Mutating a minibinder against a Clostridium LAGLIDADG protein

The target is a homing endonuclease LAGLIDADG domain-containing protein from Clostridium, possibly a single domain of it. The binding site consists mainly of strands and neighbouring loops, and the binder is a helical minibinder of 84 residues. All structures and binding effects described here are computed, not measured.

Target sequence: MREEDKAYIAGIIDGEGSIMLERIHKNQHPSPVVSVTSTTPELLKYLKTTLGSGTITKKTNYNKEKHKDCYTFVICYDSAINLLKDTYPYLIIKTKKLRAKMIIEEYKALTPRNGRYSEELLERKYEFYEKFRKIK

Starting binder sequence: GISPEEAYRILRYLFQQMAYYLRRRDEEMFYDYLDIAYDFVYIFDENLAGYLGYKLYGEYDRLSDEEFDEFVEEFLEAFLEVIQ

Backbone model:
């Protein structure tokens, strides 16, 4: 991915994006999610094509007199972490940059691949989530 | 493997079960079928499965029948793009 694309996508994330840790499955601890919501589908198609990952959903707004149709690009798990690594140098909004940094640097060390957690690791992960949640 | 037509019918069936249990206010069965639907969608696209979980997990108490039916139609459209 070109540096120009990384910078542009970071701008999209700063303006329209959300960097989250969400419970995606009841049997999993919260996982990285990046989403971008827009009324402009071309922007989200650019994201999907350029990143080579992610999915786009449409939400039809039946009250057209007040709202346009809305689209959401969503990318999860390792693909989300890779996106954050690529865009982190270009993020400007401090809360988003801090959230991205925490995910990039801390998430995988706190998330064993076999899903087995010691009491100590669970406590560290809880503290990590509490710290992340407070970044607003 | 399974064909796109079979995959679509399977997911539609799973959503029909979820709609049935939502109308009956059977939270346990609703989430049981959501888990199955999640695992099924994950076979095709982990990001779309992530979206399914992200939008529906924890939303049972706030989800109307109409909102769920609308979500299902929109999600199946996205799923068709993935499986073709």
């Amino acid at each position: 991915m070109r540096e120009e694309d990384k910078a542009y996508i970071a701008g999209i994330i700063d303006g329209e994006g959300s960097i989250m840790l969400e419970r995606i499955h009841k049997n999993q601890h919260p996982s990285p999610v990046v989403s971008v919501t827009s009324t402009t589908p071309e922007l989200l198609k650019y994201l999907k094509t350029t990143l080579g990952s992610g999915t786009i959903t449409k939400k039809t707004n039946y009250n057209k007199e007040k709202h346009k149709d809305c689209y959401t690009f969503v990318i999860c798990y390792d693909s989300a972490i890779n996106l954050l690594k690529d865009t982190y140098p270009y993020l400007i909004i401090k809360t988003k940059k801090l959230r991205a940094k925490m995910i990039i640097e801390e998430y995988k060390a706190l998330t064993p691949r076999n899903g087995r957690y010691s009491e100590e690791l669970l406590e560290r992960k809880y503290e990590f989530y509490e710290k992340f949640r407070k970044i607003k | 493997g399974i064909s796109p037509e079979e995959a679509y019918r399977i997911l539609r069936y799973l959503f029909q079960q979820m709609a049935y249990y939502l109308r009956r206010r059977d939270e346990e069965m609703f989430y049981d079928y959501l888990d199955i639907a999640y695992d099924f969608v994950y076979i095709f696209d982990e990001n779309l499965a992530g979206y399914l979980g992200y939008k529906l997990y924890g939303e049972y108490d706030r989800l109307s029948d109409e909102e769920f039916d609308e979500f299902v139609e929109e999600f199946l459209e996205a799923f068709l793009e993935v499986i073709q």

At the start, binder helix 3 lies against the strands, with N47, L48 and Y51 around target T55, T57, V74 and C76. Helix 2 and binder Y57 meet the target loop from R23 to K26, while helix 4 reaches target K58 to Y62. Every mutation is in the binder, and each trial starts from the best design so far and is compared with it.

Trial 1 makes G50→I in helix 3, where the glycine only grazes target I24 and C76. Predicted affinity decreases, and glycine stays. The variant has no reliably modelled binding position, but a branched side chain may be too bulky where the helix comes this close to the target.

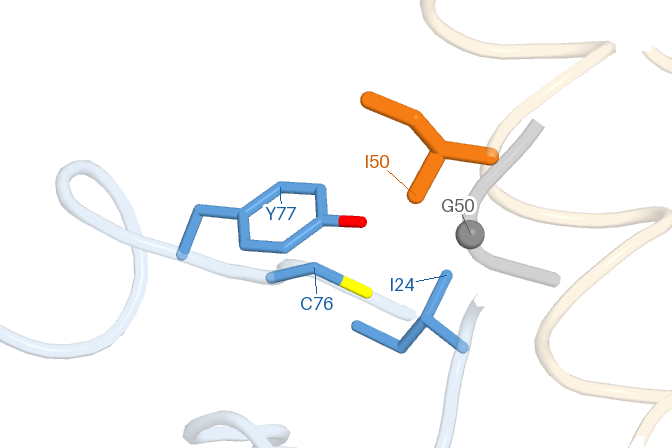
G50→I beside target I24, C76 and Y77, with the old residue gray, the new one orange and target residues blue. Only one of the repeated predictions is pictured each time, with dashes for its possible hydrogen bonds; a bond that most other predictions lack is treated as absent in the text.

Trial 2 is N47→Q in helix 3. The asparagine hydrogen-bonds to target S53 and the C76 backbone and rests against G54 and I75. Predicted binding is stronger, and Q47 is kept. Glutamine retains the backbone bond and lies against target G54 and C76, while binder Y54 gains contact with target V33 and V74. The extra methylene may let the helix settle better, although a few contacts elsewhere are lost.

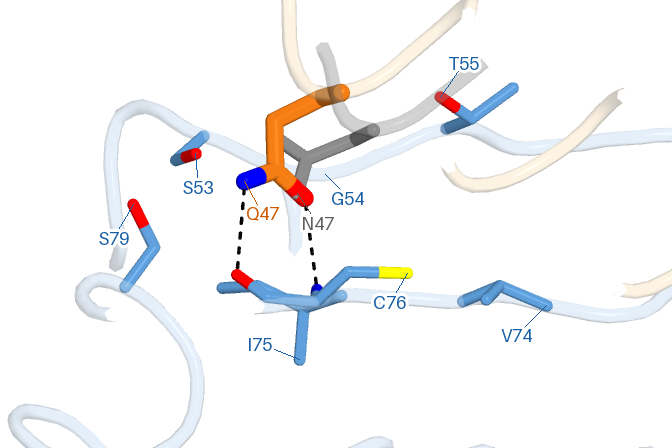
N47→Q among target S53, G54, I75 and C76.

Trial 3 tests E46→I, replacing a helix 3 glutamate that leans on target Y77. The mutation is expected to hurt and is dropped. The bound arrangement becomes uncertain; isoleucine may lack the reach and flexibility to lie along the ring.

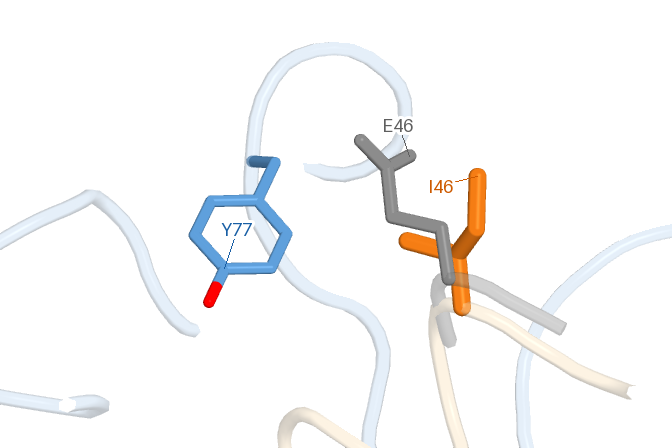
E46→I next to target Y77.

In trial 4, E74→R reverses the charge of a helix 4 residue that hydrogen-bonds to target T60. The predicted effect is negative, so E74 remains. Arginine touches target K58 but loses the bond, and its positive charge probably suits this lysine-rich stretch poorly.

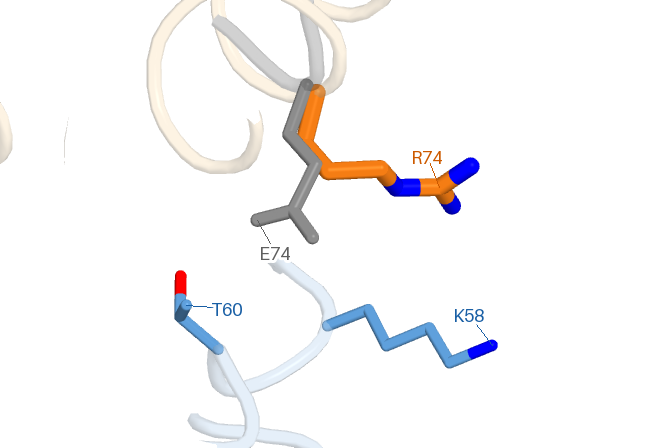
E74→R with target K58 and T60.

Trial 5 makes D39→N in helix 2, where the aspartate hydrogen-bonds to target H25. Predicted affinity increases, and N39 is carried forward. Asparagine only brushes that histidine, so the contacts do not explain the gain. Removing a charge from a very acidic binder may contribute.

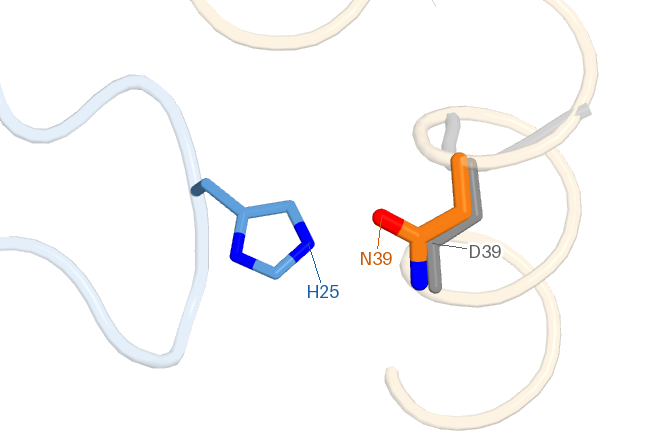
D39→N beside target H25.

Trial 6 combines N39→D + E46→S, at residues that respectively skim target H25 and rest on target Y77. Predicted binding is much weaker, and neither is kept. Both new side chains make only marginal contact, and binder Y38 loses a hydrogen bond to target Q28. Undoing the previous gain probably accounts for part of the drop, and shortening residue 46 may add to it.

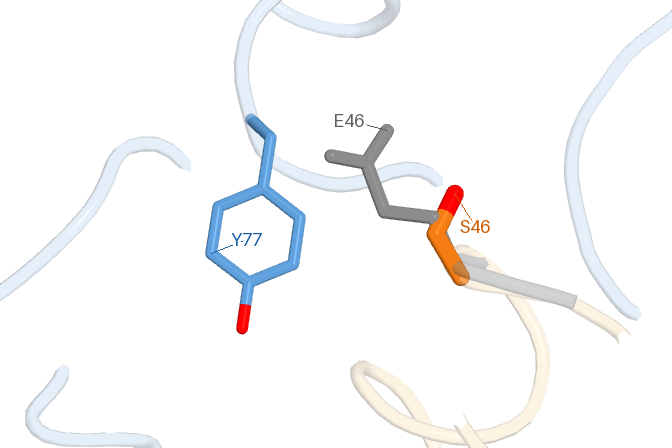
E46→S next to target Y77.

Trial 7 changes the glutamate against target Y77 on its own, with E46→A. This is predicted to destabilize the complex greatly, and E46 stays. Alanine hardly reaches the ring. Together with the isoleucine and serine variants, this suggests that the position needs glutamate's length, its charge or both.

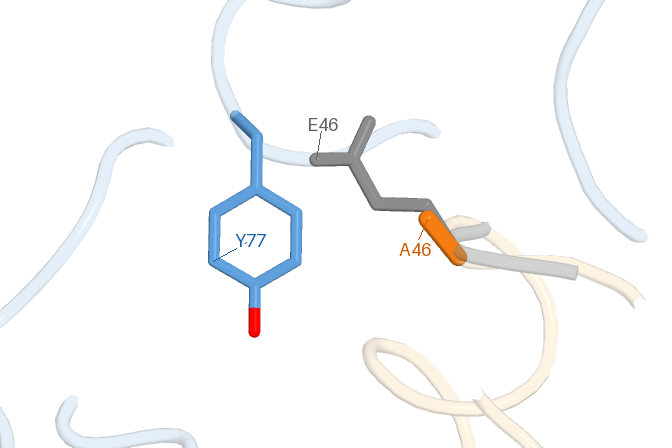
E46→A next to target Y77.

Trial 8 is Y51→L in helix 3. The tyrosine covers target T55, T57 and V74 and hydrogen-bonds to T57. The mutation is expected to help, and L51 is adopted. Leucine covers the same residues without the bond, while binder L48 reaches target T55 and binder E74 bonds to target T57. A compact aliphatic group seems to suit this methyl-rich patch and may let its neighbours move closer.

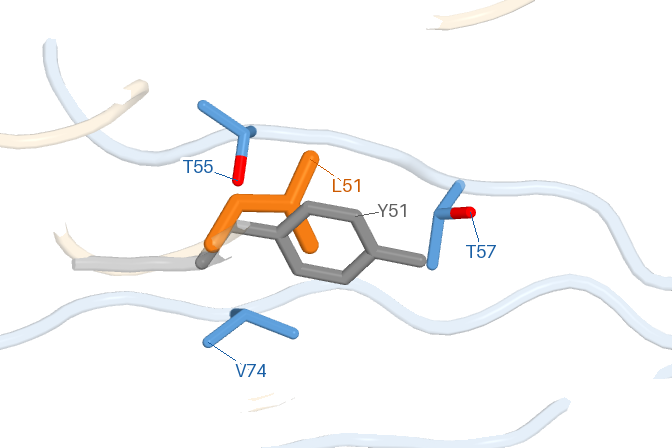
Y51→L over target T55, T57 and V74.

Trial 9 makes Q47→N, shortening the side chain that contacts target G54 and C76 and bonds to the C76 backbone. Predicted affinity decreases sharply, so Q47 remains. No dependable bound arrangement emerges, but the result agrees with trial 2 in suggesting that the longer amide fits better.

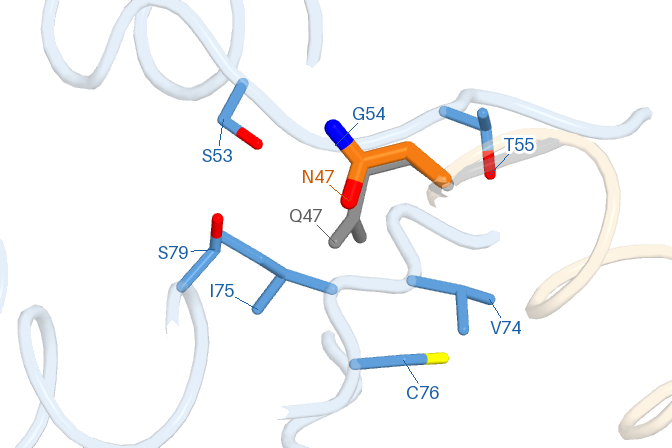
Q47→N laid onto the earlier design's pose, near target S53, G54, I75 and C76.

Trial 10 tests Q47→L at the same contact with target G54 and C76. The predicted effect is strongly negative, and leucine is rejected. The binder's placement is again uncertain. A leucine side chain cannot hydrogen-bond to the target backbone, so the position probably needs a polar tip as well as reach.

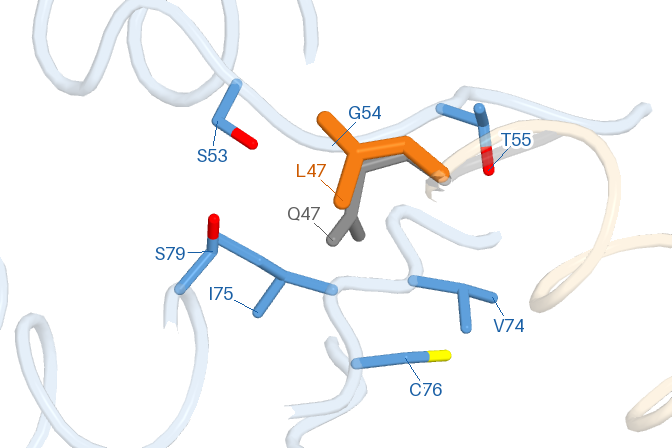
Q47→L laid onto the earlier design's pose, near target G54, I75 and C76.

Trial 11 combines A49→W + L51→N + Y57→W. In helix 3, A49 grazes target I24 and L51 covers target T55, T57 and V74; Y57, in the following loop, lies along target I24 to K26. Predicted binding is far weaker, and the set is discarded. The variant cannot be placed with confidence. Crowding by either tryptophan or loss of the leucine's nonpolar packing could be responsible.

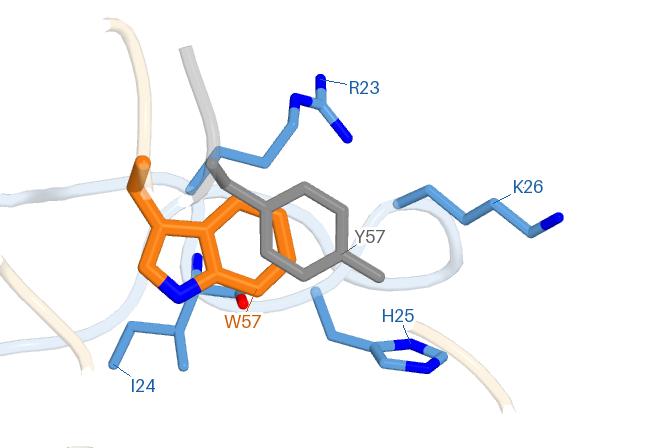
Y57→W laid onto the earlier design's pose, beside target R23, I24, H25 and K26.

Trial 12 pairs N39→H + E66→K. N39 lightly touches target H25, and E66 in helix 4 rests against target Y62. The pair is expected to hurt considerably and is not kept. Histidine meets target H25 more fully, but lysine makes no lasting contact and binder E70 loses a hydrogen bond to target Y62. A looser hold on that tyrosine may be the cause, though neither mutation is tested alone.

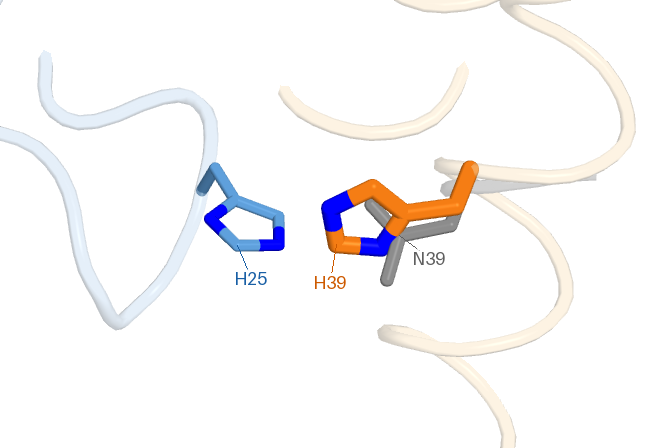
N39→H beside target H25.

Trial 13 makes I43→P + E67→M. I43 in helix 2 has no persistent target contact, and E67 in helix 4 just reaches target K59. The pair is predicted to stabilize the complex, and both are kept. Proline stays off the interface, methionine settles against target Y62, and binder K55 gains a hydrogen bond to the target K58 backbone. Methionine on an aromatic ring is a plausible benefit, but proline could also matter by reshaping the end of its helix.

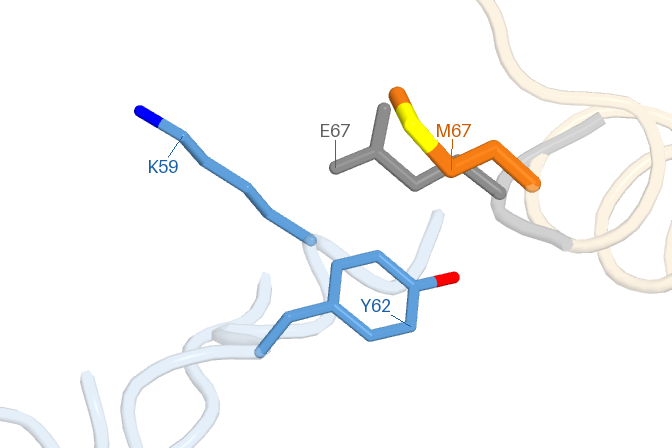
E67→M with target K59 and Y62.

Trial 14 combines Y54→H + M67→K + E70→I. Y54 in helix 3 sits on target V33 and V74; in helix 4, M67 contacts target Y62 and E70 skims target T60. Predicted affinity decreases steeply, and all three are dropped. Histidine bonds to target E22 and touches M20 and V74, but neither new helix 4 residue holds a contact, and binder K55 and E74 lose their hydrogen bonds. Helix 4 may be loosening, though no single mutation can be blamed.

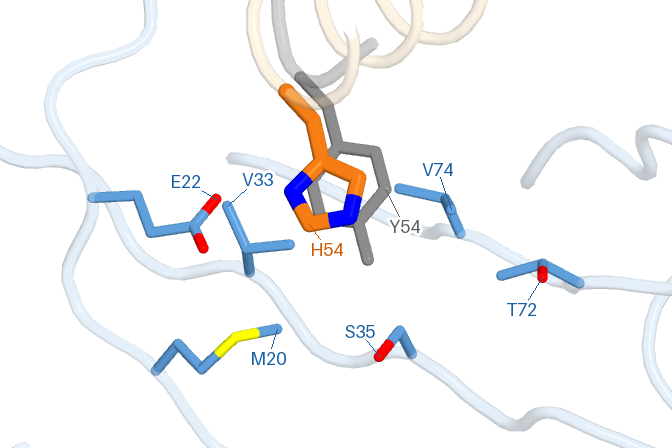
Y54→H among target M20, E22, V33 and V74.

Trial 15 is D32→V + E66→M. D32 in helix 2 forms a salt bridge with target K26, while E66 has no stable contact at this stage. Predicted binding is essentially unchanged, and the pair is not adopted. Neither new residue engages the target, which suggests that the salt bridge contributes little.

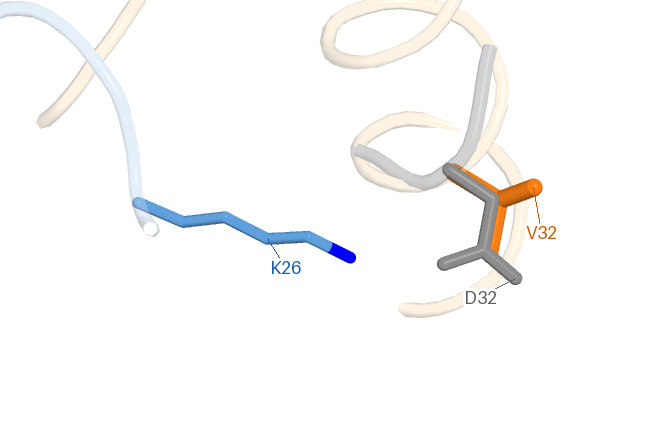
D32→V near target K26.

Trial 16 tests G50→M, where the glycine lies just within reach of target I24, C76 and Y77. This is predicted to destabilize the complex severely, so G50 stays. Methionine presses against all of them, but binder Y38 loses its bonds to target Q28 and Y77, and binder E46 leaves target Y77. As with isoleucine, added bulk here probably disturbs the surrounding fit.

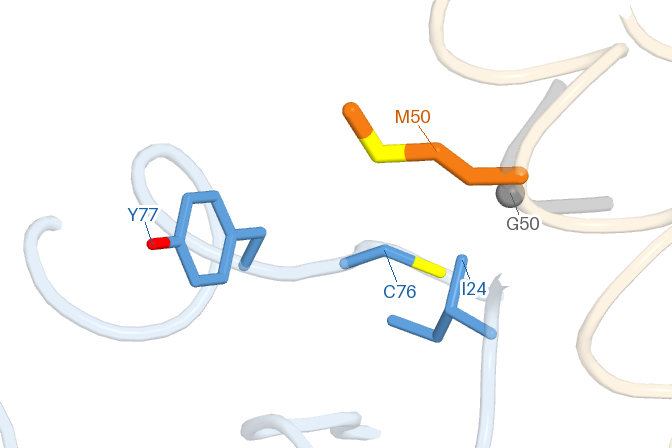
G50→M beside target I24, C76 and Y77.

Trial 17 combines D32→E + Y57→H + F68→I. D32 pairs with target K26, Y57 lies against target R23 and K26, and F68 in helix 4 has no consistent target contact. The predicted effect is positive, and all three are carried forward. Histidine follows the target loop from R23 to K26 and bonds to the R23 backbone, while binder S64 gains a bond to target Y62. Binder E32 loses the salt bridge and I68 stays off the interface. The smaller ring's fit is a likely explanation, but it is not isolated.

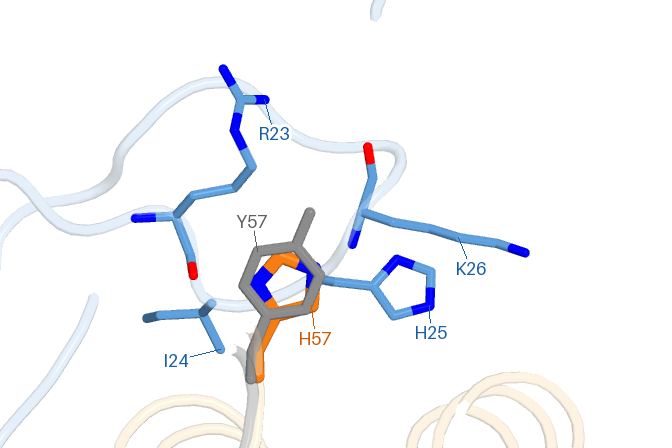
Y57→H beside target R23, I24, H25 and K26.

In trial 18, K55→D replaces the helix 3 lysine that hydrogen-bonds to the target K58 backbone. Predicted binding is much weaker, and K55 remains. Aspartate scarcely reaches target T57, and binder S64 and E74 lose their bonds to target Y62 and T57, respectively. The position seems to need a long hydrogen-bond donor, even though the nearby target side chains are positive.

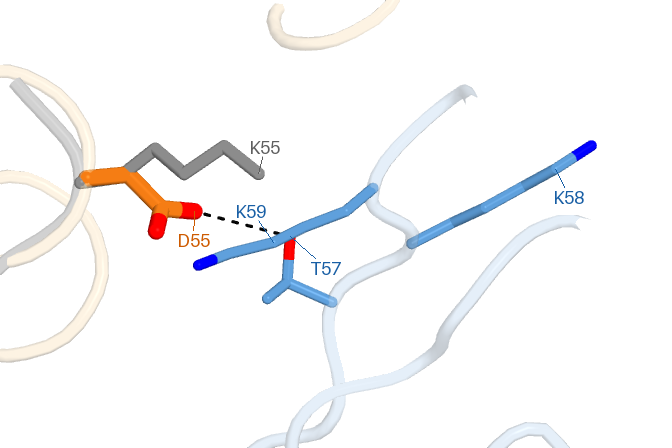
K55→D with target T57, K58 and K59.

Trial 19 makes M67→Q, where the methionine now lies against target T60 and Y62. Predicted affinity decreases, so M67 stays. Glutamine keeps only the tyrosine contact. Since glutamate and lysine here also belong to less favored designs, a flexible nonpolar side chain probably suits this spot.

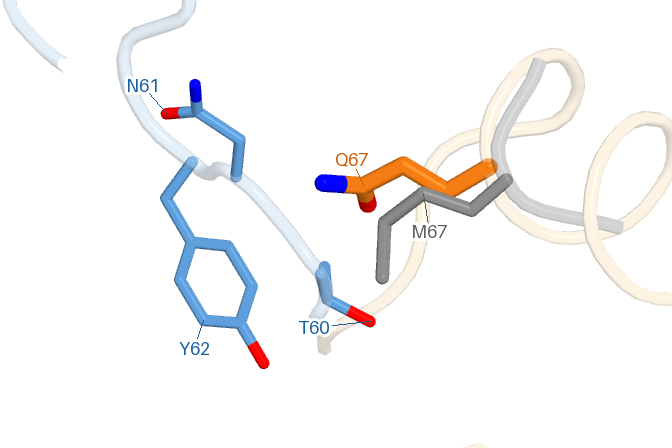
M67→Q with target T60, N61 and Y62.

The best design overall comes from trial 17 and carries D32→E + D39→N + I43→P + N47→Q + Y51→L + Y57→H + E67→M + F68→I. Its predicted binding is far stronger than that of the starting design, and its interface is modelled with confidence.

Final binder sequence: GISPEEAYRILRYLFQQMAYYLRRRDEEMFYEYLDIAYNFVYPFDEQLAGLLGYKLHGEYDRLSDEMIDEFVEEFLEAFLEVIQ

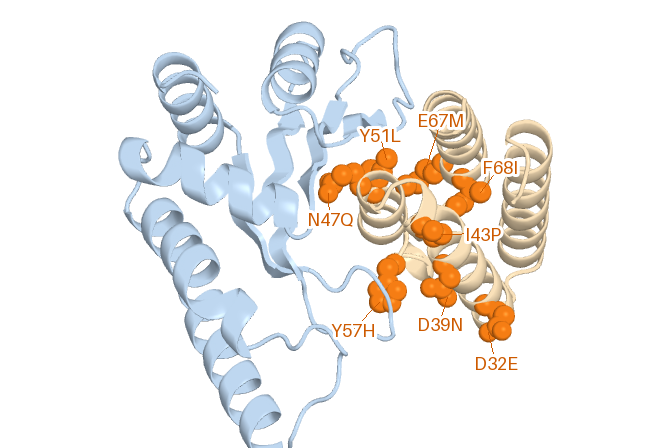
The final complex, with the target pale blue, the binder pale orange and side chains that differ from the start as orange spheres.

Against this target, the predictions favor a helix seated closely on the strands. Binder position 47 does best with glutamine, whose amide reaches the target C76 backbone, and position 51 with leucine over target T55, T57 and V74. Glutamate is preferred at 46 against target Y77, glycine at 50 where room appears limited, and lysine at 55 for the target K58 backbone. Binder Y54 covers target V33 and V74, although it is never varied alone.

On one flank, the favored design sets H57 along target R23 to K26 and a neutral asparagine at 39, with the unvaried binder D35 and Y38 bonding to target H25, Q28 and Y77. On the other, it places methionine at 67 against target T60 and Y62, and acidic E70 and E74 near target K58. Support for H57 comes only from a combined trial, and the salt bridge from position 32 appears dispensable. The predictions argue against bulk at 50, a shorter or nonpolar side chain at 47, small or branched residues at 46, a polar residue at 67, and charge reversal at 55 or 74.